The target is a polymerase beta nucleotidyltransferase domain-containing protein from Chloroflexota.

Target sequence: MAARREQAWAEARKAARLLKEEFGAQRVVLFGSLVREGGRFFDERSDIDLAVWGLAPEHFFDAWAAVERATSQPFDLVDGAHASASLLEVIEAEGVAL

Starting minibinder sequence: SDEENLRELLEWVRAIEAGKATHPQVAAFLGDLFRRNPRFGREFRKEMRKEEKPGLQEVGAALRRVYEKLAA

The two are predicted to dock like this:
């Protein structure tokens, strides 16, 4: 449980670095089950939820593919510029900037 | 439901193949779909691992493979 959460945090930071350094992302925010309630319900079926801002739209899927190839954990990548209002509320309430 | 999600997915696959969808439209749809049903997201990520620099047509082909797998 704790080792899985620690690995997931390391993978999230690796993905954030990749997104910023290779794809020009300006802001990356971790949210969802890994951060909610200290990751209490994060398990082997959970994905790592990242919201990203500053990606050129035509590179969003390149960036996602690069993250998936560079990591071992499943990711759910969200384009913050086009996220729903309700999702943005969740991100603002619980998200952790990386 | 899975059936409704599959129908919606196929509609978007067809829109991508026809050149009628934009990157932001597809990204928004997938974000919403994967949140409603994580199984679709897990299958899509498996396809994305096979891609090096996917454009929208490659994403559409990947989504069609997800559709075929989950509809079976």
């Amino acid at each position: 449980m704790a080792a899985r959460r620690e690995q997931a945090w390391a993978e999230a930071r690796k993905a954030a670095r990749l997104l910023k350094e290779e794809f020009g992302a300006q802001r990356v925010v971790l949210f969802g089950s890994l951060v909610r309630e200290g990751g209490r319900f994060f398990d082997e079926r959970s994905d790592i939820d990242l919201a990203v801002w500053g990606l050129a739209p035509e590179h969003f899927f390149d960036a996602w593919a690069a993250v998936e190839r560079a990591t071992s954990q499943p990711f759910d990548l969200v384009d913050g510029a086009h996220a729903s209002a309700s999702l943005l509320e969740v991100i603002e309430a619980e998200g952790v900037a990386l | 439901s899975d059936e409704e999600n599959l129908r919606e997915l196929l509609e978007w696959v067809r829109a991508i193949e026809a050149g009628k969808a934009t990157h932001p439209q597809v990204a928004a749809f997938l974000g919403d779909l994967f949140r409603r049903n994580p199984r679709f997201g897990r299958e899509f990520r498996k396809e994305m691992r096979k891609e090096e620099k996917p454009g929208l047509q490659e994403v559409g082909a990947a989504l069609r493979r997800v559709y075929e797998k989950l509809a079976a």

All structures and binding outcomes here are predictions from computer modeling, not measurements.

## Trial 1: R45M

The first swap is R to M at binder position 45, in helix 3. The arginine forms a salt bridge with target D47, lies against E68, P74 and F75, and hydrogen-bonds to the F75 backbone.

The swap is predicted to be strongly affinity-reducing, so the starting design remains the running best. The model finds no reliable way to dock the variant. Methionine keeps much of arginine's length without its polar tip, which probably suits this acidic patch poorly.

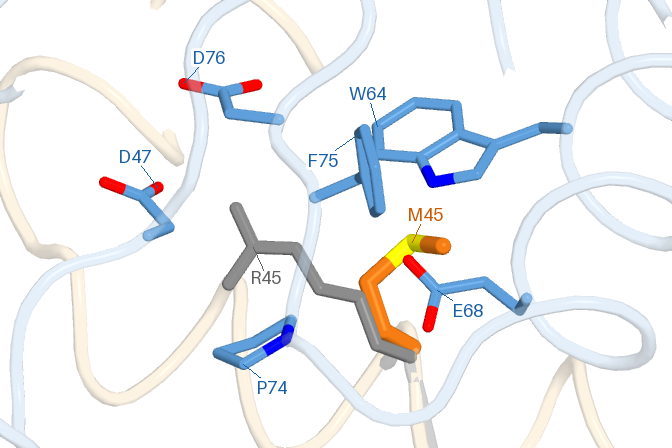
R45M laid onto the earlier design's pose near target D47, E68, P74 and F75, with the old side chain gray, the new one orange and target residues blue. In every panel, a dashed line is a polar contact in that particular model; the text goes by what most predictions agree on, which may be fewer bonds.

## Trial 2: G31S

This trial changes G to S at binder position 31, in helix 2. The glycine has no consistent contact with the target.

Applied to the running best, the swap is predicted to favor binding, and it is kept. S31 only grazes target V78, while binder M48 gains contact with target W64. These changes explain little, though replacing flexible glycine may steady the helix.

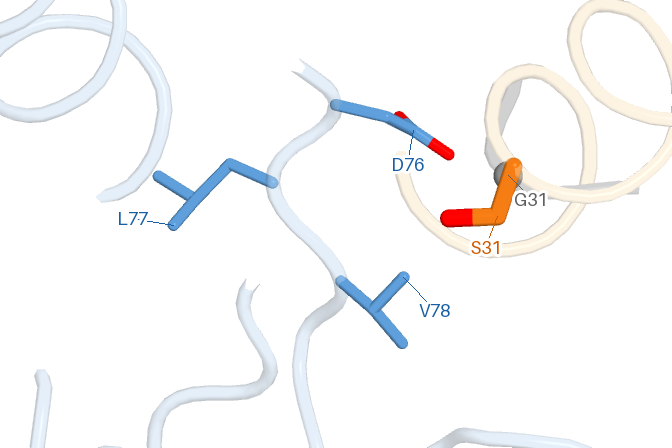
G31S, with target D76, L77 and V78.

## Trial 3: R49K and E51M

The binder changes R to K at position 49, in helix 3, and E to M at loop position 51. R49 rests on target E68, bonding to both its carboxylate and its backbone. E51 just brushes target A65 and R69.

The pair improves predicted affinity, and both swaps carry forward. K49 still rests on E68 and hydrogen-bonds to the backbones of E68 and T71, though the salt bridge is absent here. M51 remains peripheral, and binder R45 loses its bond to target F75. Lysine may fit the backbone oxygens well, but neither swap can be credited alone.

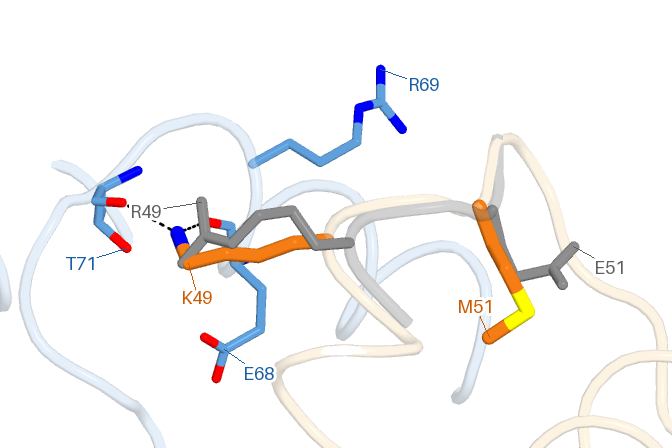
R49K and E51M, with target E68, R69 and T71.

## Trial 4: K49M

Next comes K to M at binder position 49. The lysine leans on target E68 and donates hydrogen bonds to the E68 and T71 backbones.

In this model, the swap appears to leave the binder much worse at binding, so K49 stays. M49 still touches E68, and binder K53 picks up target D62, but the backbone bonds vanish. Methionine resembles lysine in reach, which suggests that the charged, hydrogen-donating tip is what matters.

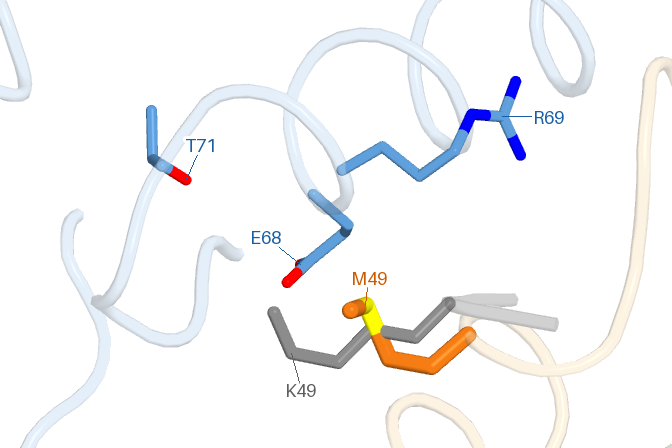
K49M, with target E68, R69 and T71.

## Trial 5: R35K

The swap is R to K at binder position 35, in helix 2. The arginine contacts target F31 and L87 and forms a salt bridge with D76.

The mutant's predicted binding is diminished, and R35 is retained. K35 keeps F31 and pairs with both D49 and D76, but loses L87. The added salt bridge may not repay the loss of arginine's broad contact with a nonpolar surface.

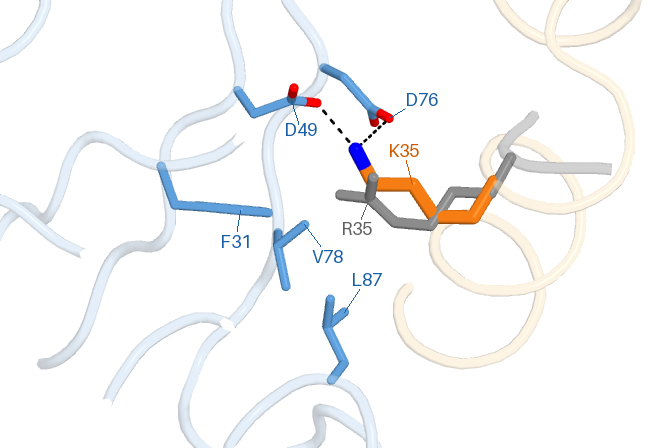
R35K, with target F31, D49, D76 and L87.

## Trial 6: H23F

Here the edit is H to F at binder position 23, in helix 2. The histidine sits against target P57, E58 and F61.

The prediction marks this swap as sharply affinity-reducing, and it is dropped. F23 touches the same residues and binder K53 gains target D62, but binder K49 loses its bond to T71 and binder L56 comes away from F61. A larger, wholly nonpolar ring may shift how the binder sits.

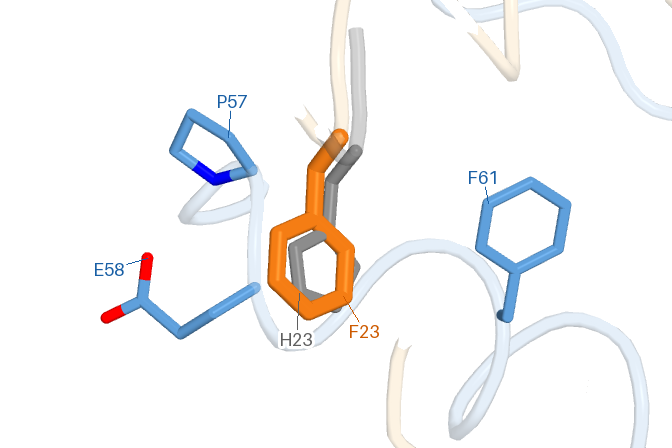
H23F, with target P57, E58 and F61.

## Trial 7: H23N and R45V

This trial combines H to N at binder position 23 with R to V at position 45. H23 contacts target P57, E58 and F61, while R45 pairs with D47 and covers E68, P74 and F75.

Together the swaps are expected to favor binding, and both join the running best. N23 hydrogen-bonds to the P57 backbone and still touches P57 and F61. V45 retains only E68 and P74, and binder P54 loses contact with target F61. The new hydrogen bond may help, but the swaps are not tested separately. The D47 salt bridge is evidently dispensable, so the trouble with M45 may be a long side chain lacking a polar end.

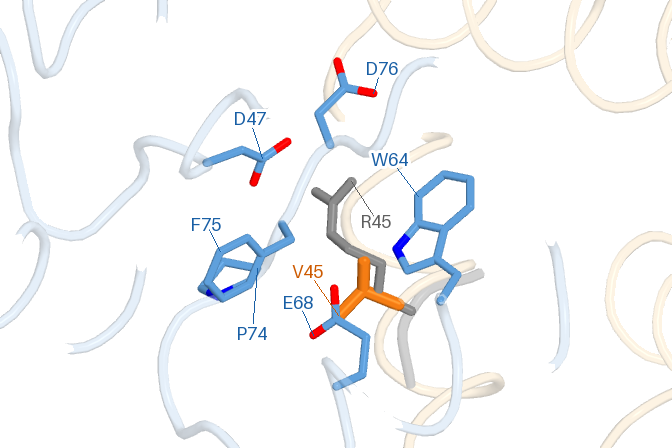
R45V, with target D47, E68, P74 and F75.

## Trial 8: F34Y and M51E

The swaps are F to Y at binder position 34, in helix 2, and M back to E at position 51. F34 lies against target W64, and M51 skims A65 and R69.

Predicted affinity weakens greatly, and neither swap is kept. No trustworthy bound arrangement emerges. Earlier designs dock with E51, so suspicion falls on the tyrosine hydroxyl, which may be hard to accommodate near W64, though its effect is not isolated.

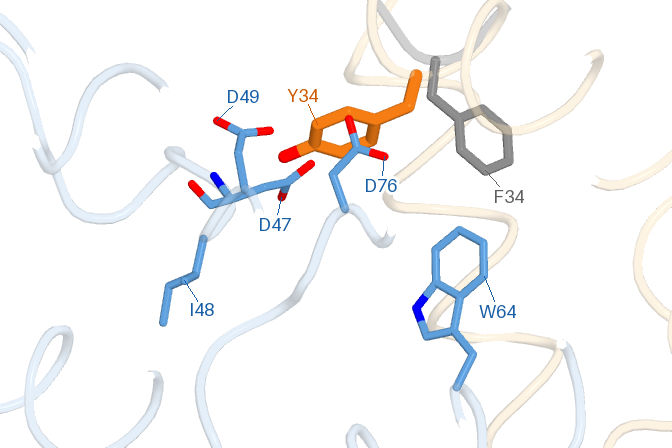
F34Y laid onto the earlier design's pose, with target D47, D49, W64 and D76.

## Trial 9: P54Y

The edit is P to Y at binder position 54, in the loop before helix 4. The proline rests on target D62 and A65.

The modeled binder appears far worse at binding the target, so P54 stays. The variant's placement is uncertain. Tyrosine adds bulk and removes proline's backbone constraint, and either could disturb the loop.

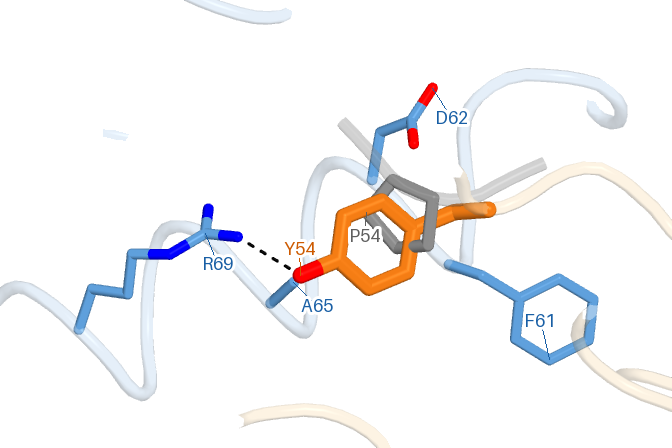
P54Y, with target F61, D62, A65 and R69.

## Trial 10: R42W and L56E

The binder changes R to W at position 42, in helix 3, and L to E at position 56, in helix 4. R42 lightly touches the target's R45 and D47, while L56 presses against target F61.

Computed binding is greatly diminished, and the running best is unchanged. The model cannot settle on a complex. Putting a charge against F61 is a plausible cause, but a bulky tryptophan in polar surroundings could also contribute.

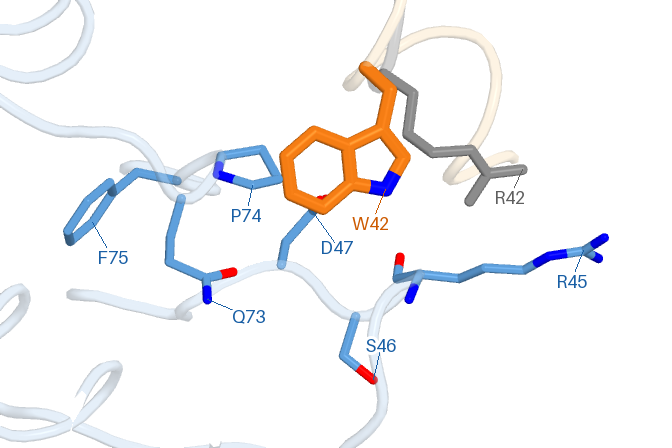
R42W laid onto the earlier design's pose, with target R45, S46, D47 and P74.

## Trial 11: N23L and V45Y

This trial pairs N to L at binder position 23 with V to Y at position 45. N23 bonds to the target's P57 backbone and contacts P57 and F61. V45 touches target E68 and P74.

The pair is predicted to be strongly affinity-reducing and is discarded. No dependable docking results. Leucine cannot make asparagine's side-chain hydrogen bond, and tyrosine may crowd the site at P74, but their effects cannot be separated.

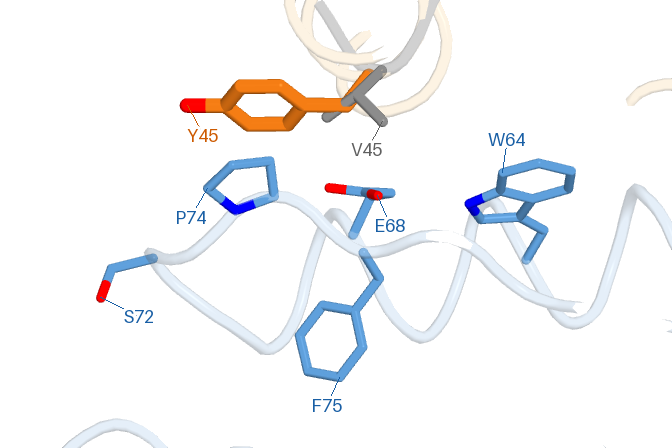
V45Y, with target W64, E68, P74 and F75.

## Trial 12: P54R

Now the swap is P to R at binder position 54, where proline meets target D62 and A65.

Applied to the running best, it heavily disfavors modeled binding and is set aside. Arginine could in principle pair with D62, yet no convincing complex forms. As with tyrosine, the likely problem is losing a compact, rigid loop residue.

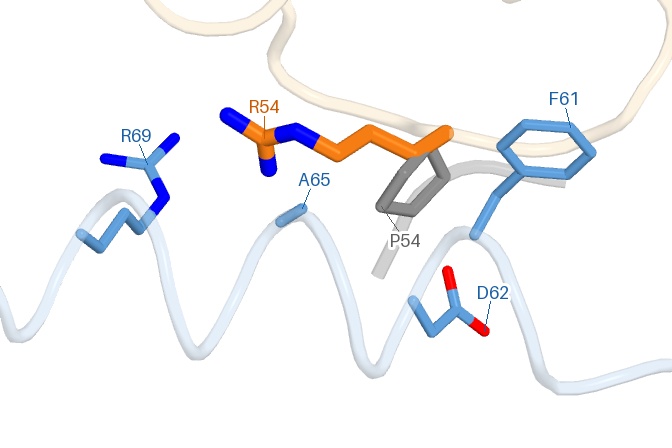
P54R, with target F61, D62, A65 and R69.

## Trial 13: V45S

The edit is V to S at binder position 45. The valine makes nonpolar contact with target E68 and P74.

The swap improves predicted affinity and enters the running best. S45 keeps P74 and hydrogen-bonds to E68 and the F75 backbone. Binder F34 also gains target D76, and binder R42 now lies along the target's R45, bonding to its backbone. A small hydroxyl side chain probably satisfies the polar groups here while letting its neighbors approach.

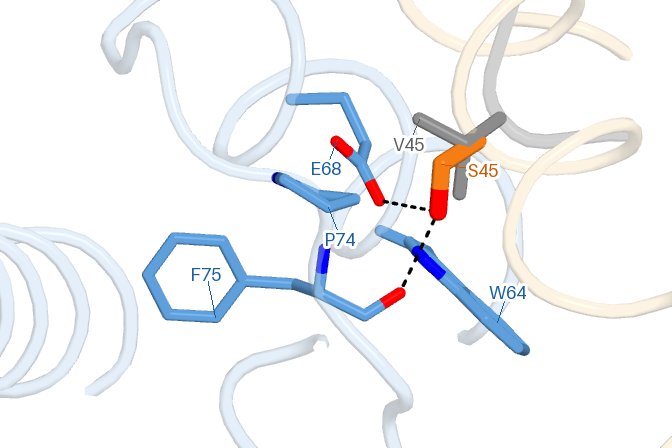
V45S, with target W64, E68, P74 and F75.

## Trial 14: A27M and K49T

The swaps are A to M at binder position 27, in helix 2, and K to T at position 49. A27 sits against target F60. K49 now rests on target E68, forms a salt bridge with it, and bonds to the backbones of E68, T71 and Q73.

In this model, the pair leaves the binder much worse at binding, and neither swap carries forward. The variant cannot be placed with confidence. Threonine lacks lysine's reach and charge, consistent with the K49M result, but methionine may also crowd F60.

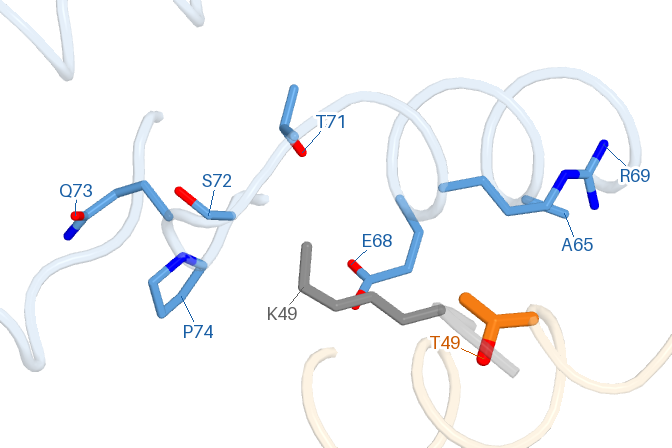
K49T, with target E68, T71 and Q73.

## Trial 15: P54L

This trial changes P to L at binder position 54, whose proline contacts target D62 and A65.

The mutant's expected binding is sharply diminished, so proline remains. L54 keeps A65 and trades D62 for F61, while binder S31 settles against target V78. With aromatic, charged and aliphatic replacements all faring badly, proline's shape and rigidity seem more valuable than added nonpolar contact.

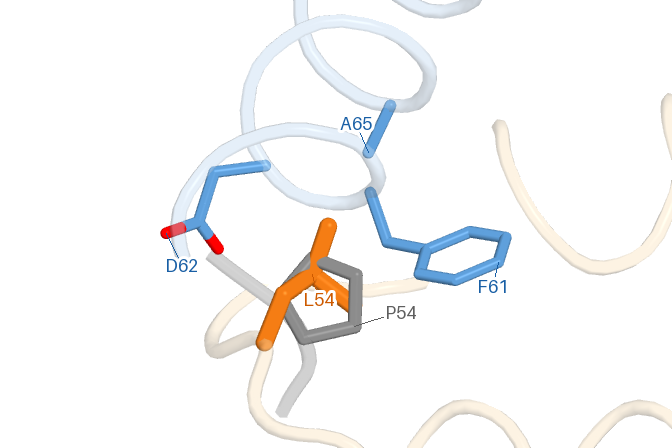
P54L, with target F61, D62 and A65.

## Trial 16: F44M and K53L

The binder changes F to M at position 44, in helix 3, and K to L at loop position 53. F44 lies against target W64, and K53 is only just in touch with target D62.

The pair is predicted to be strongly affinity-reducing and is not kept. M44 makes only faint contact with W64, while L53 rests on D62. Both the lost aromatic contact and the removal of a positive charge beside an aspartate could be responsible.

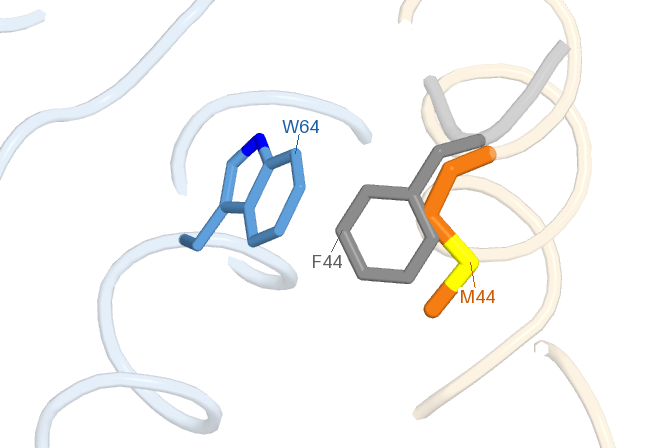
F44M, with target W64.

## What the target wants

The overall best is the design from trial 13, predicted to bind far better than the start, with a confidently modeled interface. It carries H23N, G31S, R45S, R49K and E51M.

Final sequence: SDEENLRELLEWVRAIEAGKATNPQVAAFLSDLFRRNPRFGREFSKEMKKMEKPGLQEVGAALRRVYEKLAA

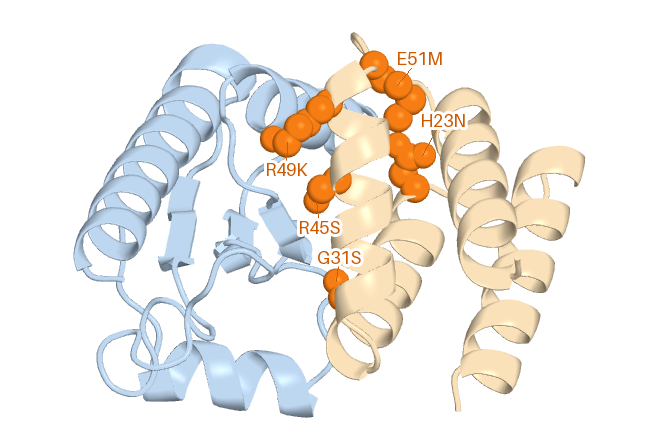
The final complex, with the target pale blue, the binder pale orange and side chains that differ from the start shown as orange spheres.

The predictions favor nonpolar cover for the target's aromatic residues. Binder V26, L30, M48, L56 and V59 gather around F61, binder F34, F44 and M48 meet W64, and binder A27 sits against F60. The evidence for individual side chains here comes from contacts and paired swaps, so it is less direct.

Around that core, the model prefers well-placed polar groups on the binder. Position 23 suits asparagine, which bonds to the target's P57 backbone. Position 45 suits a small serine between target E68 and F75. Position 49 suits a long, positive lysine that reaches E68 and nearby backbone oxygens, and position 35 suits arginine, which spans target D49, D76 and L87. Serine is preferred to glycine at 31, and proline to every replacement tried at 54.

The predictions argue against large nonpolar side chains at binder positions 23 and 45, removing the charge at 49, and replacing P54. More tentatively, they disfavor a charge at 56, added bulk at 27 or 42, and changes to the phenylalanines facing target W64.